# Substitutions in a nanobody designed against a ribonuclease P protein

The target is the ribonuclease P protein component from Actinomycetota.

Target sequence: MLPARFRLRDSEQIANTVRRGSRVGRRYLVVHYLPASARTSILSDMSEETGSSTTASAGEVRTHTPPQVGLTISKSVGGSVVRHRVARKLRHVVAGHVEQLPDGCSMVVRALPNAASATSSELDNDLIVLLSRVTPCG

Starting nanobody, numbered sequentially like the target: EVQLVESGGGLVQPGGSLRLSCAASGGTDSNYFMGWFRQAPGKEREFVAAIGMSNGRTAYADSVKGRFTISADNSKNTAYLQMNSLKPEDTAVYYCAKGKFLRKHDWGQGTLVTVSS

The predicted pose of the binder on its target:
């Protein structure tokens, strides 16, 4: 089970992570990852100013917020029973790695249709590969 | 700074075996992964295998699954990669990595593995 302090609950923040985050995928999963520094840049981008160019400051803001992880299951995975089973496996898999994630980041893990037939070990393999490949950038 | 000491590379015929090792020194974290990436000439560095040092969970690239086995000795901060049934396509420089997910890795200097008849 994924502890509440690590859950990304806000639908706006989930959508923002999907839209602005780095996207990497494998057979069963897609990961969208938004580092803490990019979340600070997003707040700057939300400023309403004139139509001329905007230059964001290069400064990074440290955060003490635990990593925030949202889980989504594609509807094409199957009916509600199948999707619930996949979600349960994925929560377990993610919970095993969440403490290794950077403070202040947000991440969305999306189960793809092939996840309907995947074991927890196969999901975990995909997740570890994806998390090892995504390079944090400022 | 973390130092990674790598050993075990070399020249081997197809179908042969090699064992790589990587010992980490320095650092204070207990919750990290160790693993290997490899780079053939003219290609991008690609993931090979990783092991979580505290939870023992492993992952492998599809191209090596079933042939390579990663393991760890936590008391020595050392990971091992057993490479069996080697193919010419496995020829590359193998880089040990240590890190936390989604963060800058510490890298070894690389170990050449050549699989050639």
């Amino acid at each position: 089970m994924l502890p509440a302090r690590f859950r990304l609950r806000d639908s706006e923040q989930i959508a923002n992570t999907v839209r602005r985050g780095s996207r990497v995928g494998r057979r069963y999963l897609v990961v969208h990852y938004l580092p803490a520094s990019a979340r600070t840049s997003i707040l700057s981008d939300m400023s309403e100013e004139t139509g001329s160019s905007t230059t964001a400051s290069a400064g990074e803001v440290r955060t003490h917020t635990p990593p925030q992880v949202g889980l989504t299951i594609s509807k094409s995975v199957g009916g509600s029973v199948v999707r619930h089973r996949v979600a349960r496996k994925l929560r377990h898999v993610v919970a095993g790695h969440v403490e290794q994630l950077p403070d202040g980041c947000s991440m969305v893990v999306r189960a793809l249709p092939n996840a309907a037939s995947a074991t927890s070990s196969e999901l975990d393999n995909d997740l570890i590969v994806l998390l090892s490949r995504v390079t944090p950038c400022g | 700074e973390v130092q990674l000491v790598e050993s075990g590379g070399g020249l081997v015929q197809p179908g042969g075996s090699l064992r790589l090792s990587c010992a980490a020194s320095g650092g204070t974290d207990s919750n990290y992964f160790m693993g290997w990436f490899r780079q053939a000439p003219g290609k991008e560095r690609e993931f090979v295998a990783a092991i979580g040092m505290s939870n023992g969970r492993t992952a492998y690239a599809d191209s090596v699954k079933g042939r390579f086995t990663i393991s760890a000795d936590n008391s020595k901060n050392t990971a091992y990669l057993q490479m069996n049934s080697l193919k010419p396509e496995d020829t590359a420089v193998y880089y040990c990595a240590k890190g936390k997910f989604l963060r800058k890795h510490d890298w070894g200097q690389g170990t050449l593995v050549t699989v050639s008849s």

None of these binders has been made or assayed, and all structures and binding effects are predictions.

## CDR3 and neighboring loops

Binding under R103M is predicted to be preserved. The binder's Arg103 packs against target Pro102, and methionine does the same, suggesting that this contact needs no positive charge. The starting design remains the parent sequence.

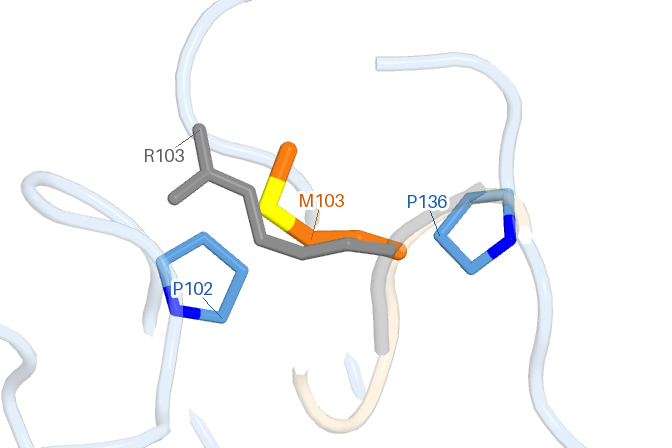
R103M near target Pro102 and Pro136, with the old side chain gray, the new one orange and target residues blue. Dashes in these pictures mark polar contacts in a single prediction; the description keeps to bonds found in a majority of the models.

Carrying S30K/L102G/R103T/K104P, the binder is predicted to bind far worse than the parent sequence, and no reliable complex emerges. In the parent, binder Ser30 and Lys104 have little or no target contact, whereas Leu102 nestles among target Tyr33, Leu101, Pro102, Leu131 and Val134. Losing that hydrophobic side chain is a plausible cause, although the substitutions cannot be judged separately.

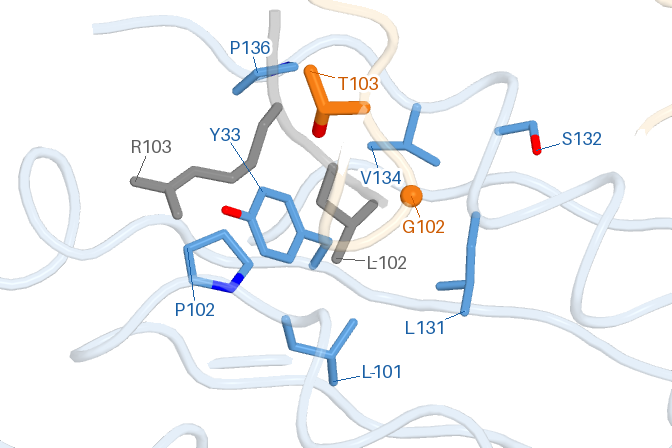
L102G and R103T, overlaid on the parent's pose, with target Tyr33, Leu101, Pro102, Leu131 and Val134.

## CDR2 and CDR3 against the target helices

The predicted effect of F33T/R57Q/A59N/K104W is strongly unfavorable, leaving the binder without a well-defined placement. Binder Phe33 and Lys104 only graze the target, but Arg57 forms a salt bridge with target Asp124, and Ala59 lies against target Asn125 and Ile128. Glutamine lacks the charge for that bridge and asparagine needs more room than alanine, so either could contribute.

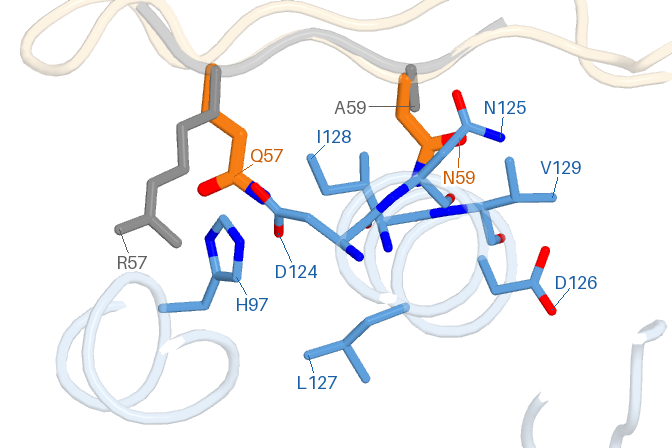
R57Q and A59N, superposed on the parent's pose, beside target His97, Asp124, Asn125 and Ile128.

With A59V alone, predicted binding falls sharply, and the model finds no dependable pose. Valine is nonpolar like alanine but branches close to the backbone. The space between the binder and target Asn125 and Ile128 probably admits little more than a methyl group.

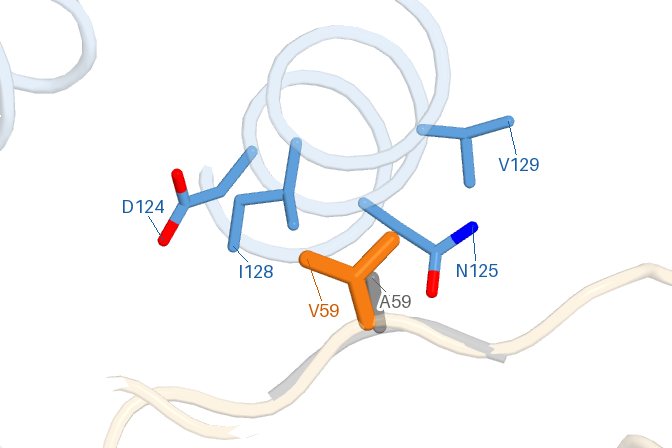
A59V, placed on the parent's pose, facing target Asn125, Ile128 and Val129.

Binding under L102T is predicted to be severely impaired, and the docking becomes uncertain. The binder's Leu102 both fills a largely hydrophobic patch and makes a backbone hydrogen bond with target Leu131. Threonine has the same backbone groups, so the likely fault lies in its shorter, more polar side chain.

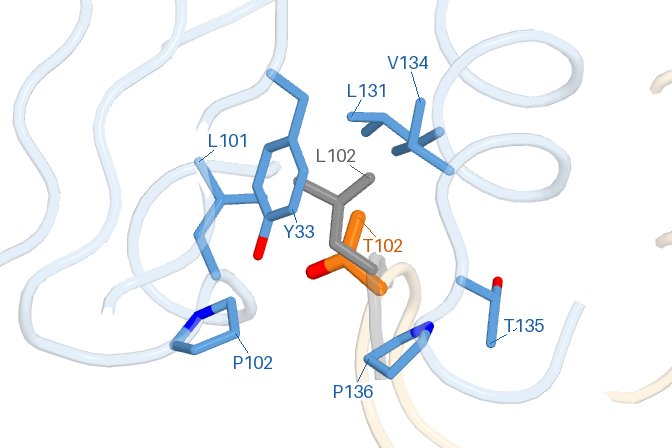
L102T among target Tyr33, Leu101, Pro102, Leu131 and Val134.

Carrying A59P, the binder is expected to bind much more weakly than the parent sequence, with no trustworthy pose. The proline ring adds bulk against target Asn125 and Ile128. It also constrains the backbone beside binder Tyr60, which may disturb that residue's backbone hydrogen bond to target Asn125.

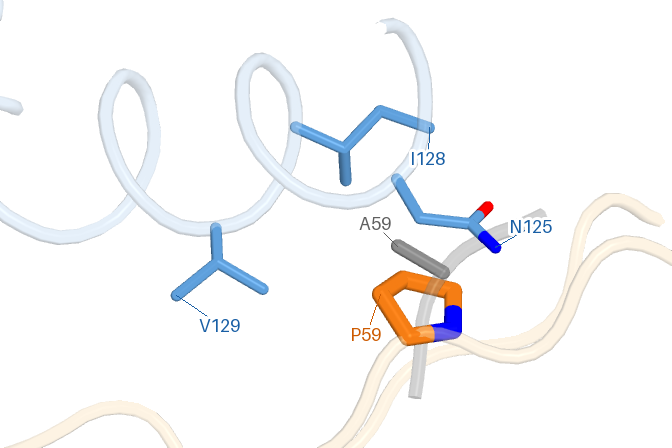
R57 is flanked in sequence by the site of A59P, shown with target Asn125, Ile128 and Val129.

The computed effect of R57A is highly unfavorable. Besides its salt bridge with target Asp124, arginine packs against target His97 and hydrogen-bonds to the backbone of target Val93. Alanine only brushes His97, Asp124 and Ile128. The position appears to need reach and polar bonding, although this variant does not separate length from charge.

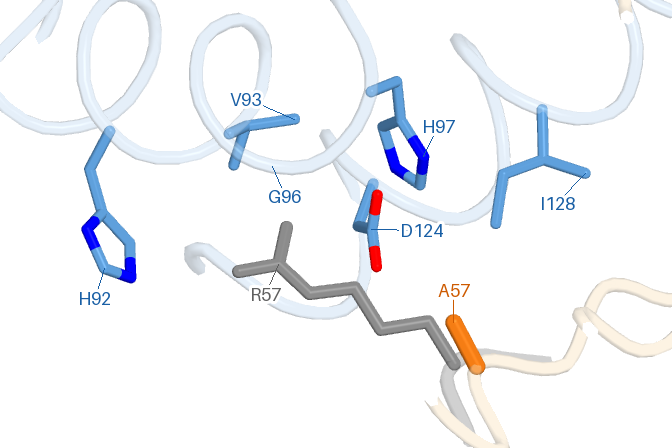
R57A with target His92, Val93, His97, Asp124 and Ile128.

For N31H/N55H/A59T/L102V, predicted binding drops steeply and no convincing complex forms. The histidines replace binder Asn31, which rests on target Gln100, and Asn55, which hydrogen-bonds to the backbone of target Gly96. Threonine brings branching to position 59, and valine shortens the side chain at 102. Both positions have already proved sensitive, but no single cause can be assigned.

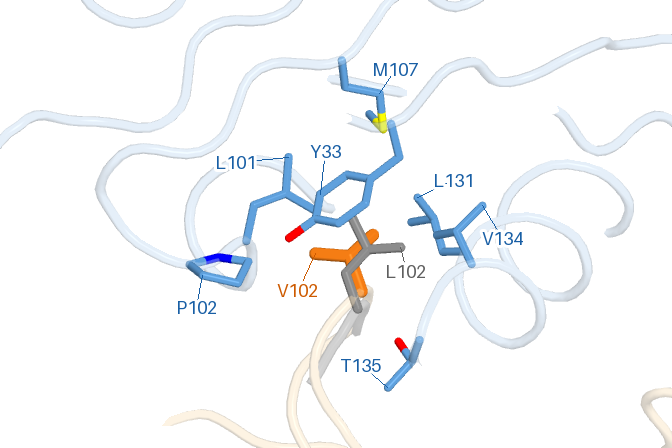
L102V with target Tyr33, Leu101, Pro102, Met107 and Leu131.

## The surface around target His97, Gln100 and Ile128

Binding under F101L is predicted to improve. The binder's Phe101 packs against target His97, Gln100, Leu131 and Ile128. Leucine keeps all but the Ile128 contact and adds a hydrogen bond from its backbone to Gln100, while binder Phe33 now packs against His97, Gln100 and Ile128. The smaller side chain may let CDR1 and CDR3 settle more closely, outweighing the loss of binder Asn55's bond to target Gly96 and of Arg57's packing on target His97. This variant becomes the parent sequence.

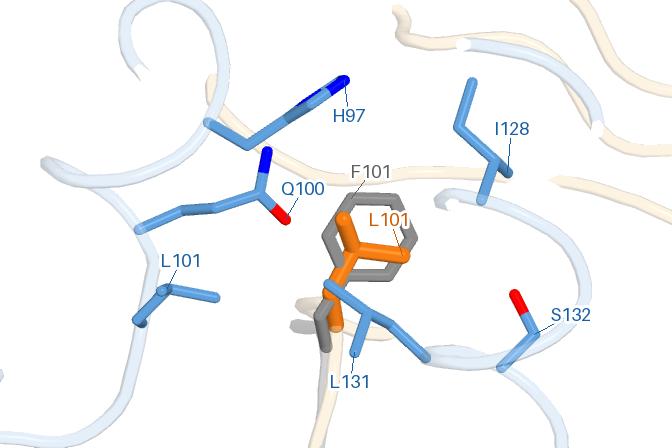
F101L beside target His97, Gln100, Ile128 and Leu131.

Carrying T58R, the binder is predicted to bind about as well as the parent sequence, which is retained. Both threonine and arginine only skim target Asn125 and Ile128, suggesting that this side chain points away from the interface. Nearby, binder Asn55 regains its bond to target Gly96, and Arg57 trades a hydrogen bond with target His97 for packing, with no evident net benefit.

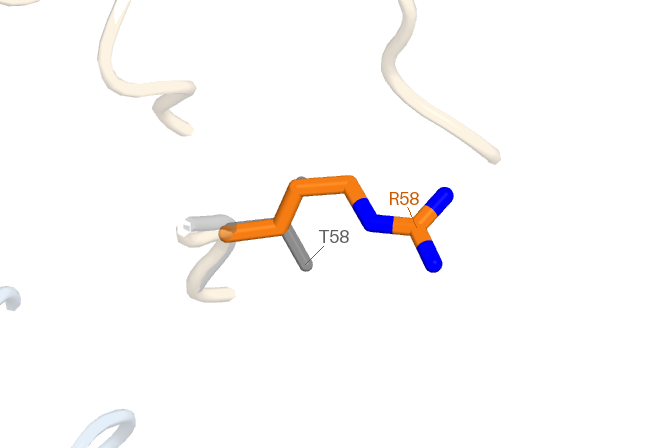
T58R, with no target residue near enough to be drawn.

N55Y/T58S/A59Y/R103K has a markedly unfavorable predicted effect, and the binding pose is unresolved. In the parent, binder Asn55 and Thr58 touch the target only lightly, while Arg103 hydrogen-bonds to the backbone of target Gln100 and Leu101. Lysine might not reproduce those bonds. A tyrosine ring in the narrow space at position 59 is the stronger suspect, though it is not tested alone.

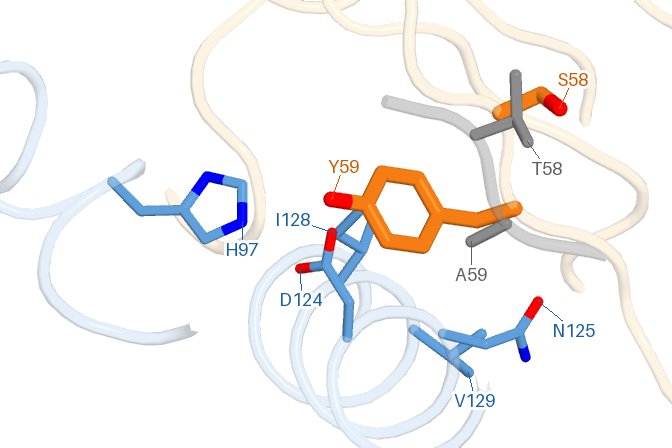
A59Y and T58S, overlaid on the parent's pose, near target Asn125, Ile128 and Val129.

## Contacts near target Ser132 and Asn125

With F33N/G99W/R103G/K104S, predicted binding goes up. Binder Gly99 has no persistent contact, whereas tryptophan packs against target Ser132 and hydrogen-bonds to it. Binder Asn33 replaces the phenylalanine's packing with a hydrogen bond to target Gln100. Glycine at 103 gives up the arginine's bonds and its packing on target Pro102, while Ser104 settles against target Pro136, which lysine only grazed.

Elsewhere, binder Leu101 gains packing on target Ile128 and Arg57 on target His97, Asn55 bonds to target Gly96, and Leu102 loses target Val134. Shrinking residue 33 may make room for the tryptophan, but the gain can only be credited to the set. All four substitutions pass into the new parent sequence.

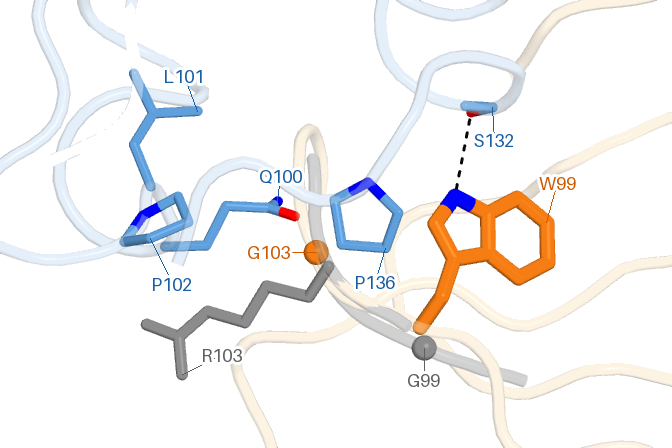
R103G and G99W with target Gln100, Pro102, Ser132 and Pro136.

Binding under A59K is predicted to be greatly impaired, with no credible docking. Lysine is flexible and unbranched, yet it fares as poorly as valine and proline. Together these variants suggest that added bulk is the common problem against target Asn125 and Ile128.

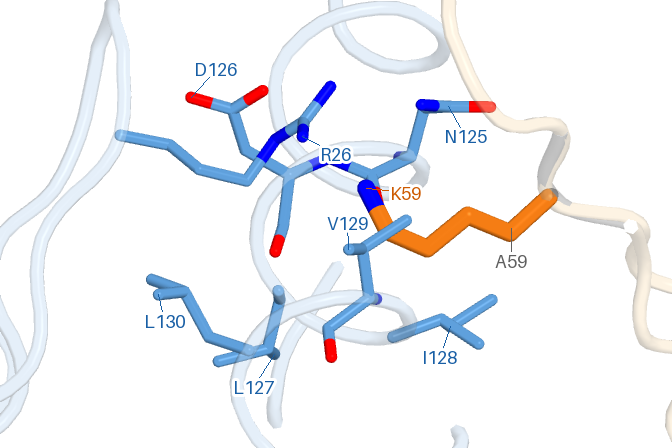
A59K, superposed on the parent's pose, with target Arg26, Asn125, Ile128 and Val129.

Carrying W99Y, the binder is expected to bind much like the parent sequence, which stays unchanged. Tyrosine keeps both the packing and the hydrogen bond with target Ser132, so the indole ring seems replaceable. Binder Leu101 loses its packing on target Ile128 at no apparent cost.

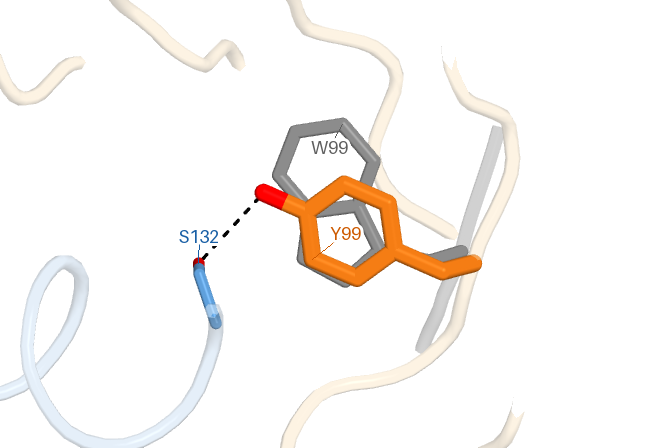
W99Y next to target Ser132.

The predicted effect of W99F is neutral, and the parent keeps its tryptophan. Phenylalanine packs against target Ser132 but has no side-chain group to hydrogen-bond with it. That bond therefore seems dispensable, since aromatic packing is what all three residues share.

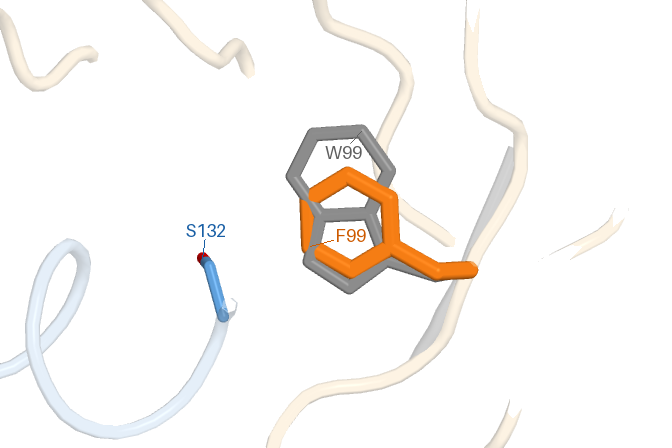
W99F next to target Ser132.

## The complete interface

The best design carries F33N/G99W/F101L/R103G/K104S. It is predicted to bind far better than the starting nanobody, with a confidently modelled interface.

Final sequence: EVQLVESGGGLVQPGGSLRLSCAASGGTDSNYNMGWFRQAPGKEREFVAAIGMSNGRTAYADSVKGRFTISADNSKNTAYLQMNSLKPEDTAVYYCAKWKLLGSHDWGQGTLVTVSS

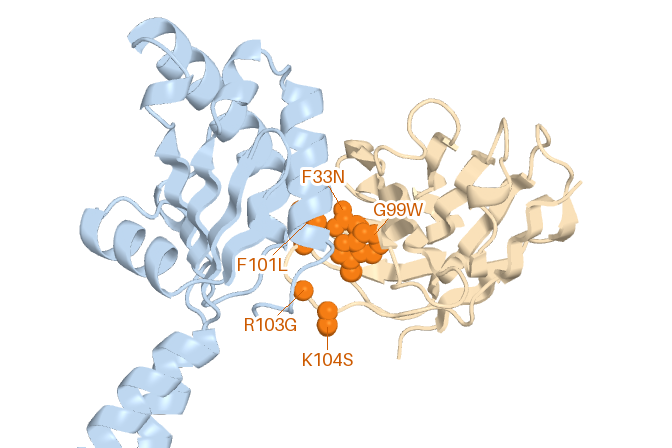
The final complex, with the target pale blue, the binder pale orange and side chains that differ from the start as orange spheres.

The predictions favor a binder built around Arg57, Ala59 and Leu102. Position 57 calls for a long, positive side chain that pairs with target Asp124 and reaches the backbone of target His92 and Val93. Position 59 needs a very small one against target Asn125 and Ile128. Position 102 suits a hydrophobic side chain of leucine's reach beside target Tyr33, Leu101, Pro102 and Leu131, with backbone bonds to Leu131 and, in the final model, Cys137.

Around this core, leucine is favored over phenylalanine at binder position 101. An aromatic residue at 99, with Asn33, Gly103 and Ser104, is favored as a combination, and any of the three rings tried will serve. Positions 58 and 103 appear more tolerant. The framework adds Phe47 against target Val129 and Ser132 and a salt bridge from Asp62 to target Arg26, though neither was varied. The changes to avoid, on these predictions, are enlarging Ala59, truncating Arg57, and replacing Leu102 with a short or polar residue.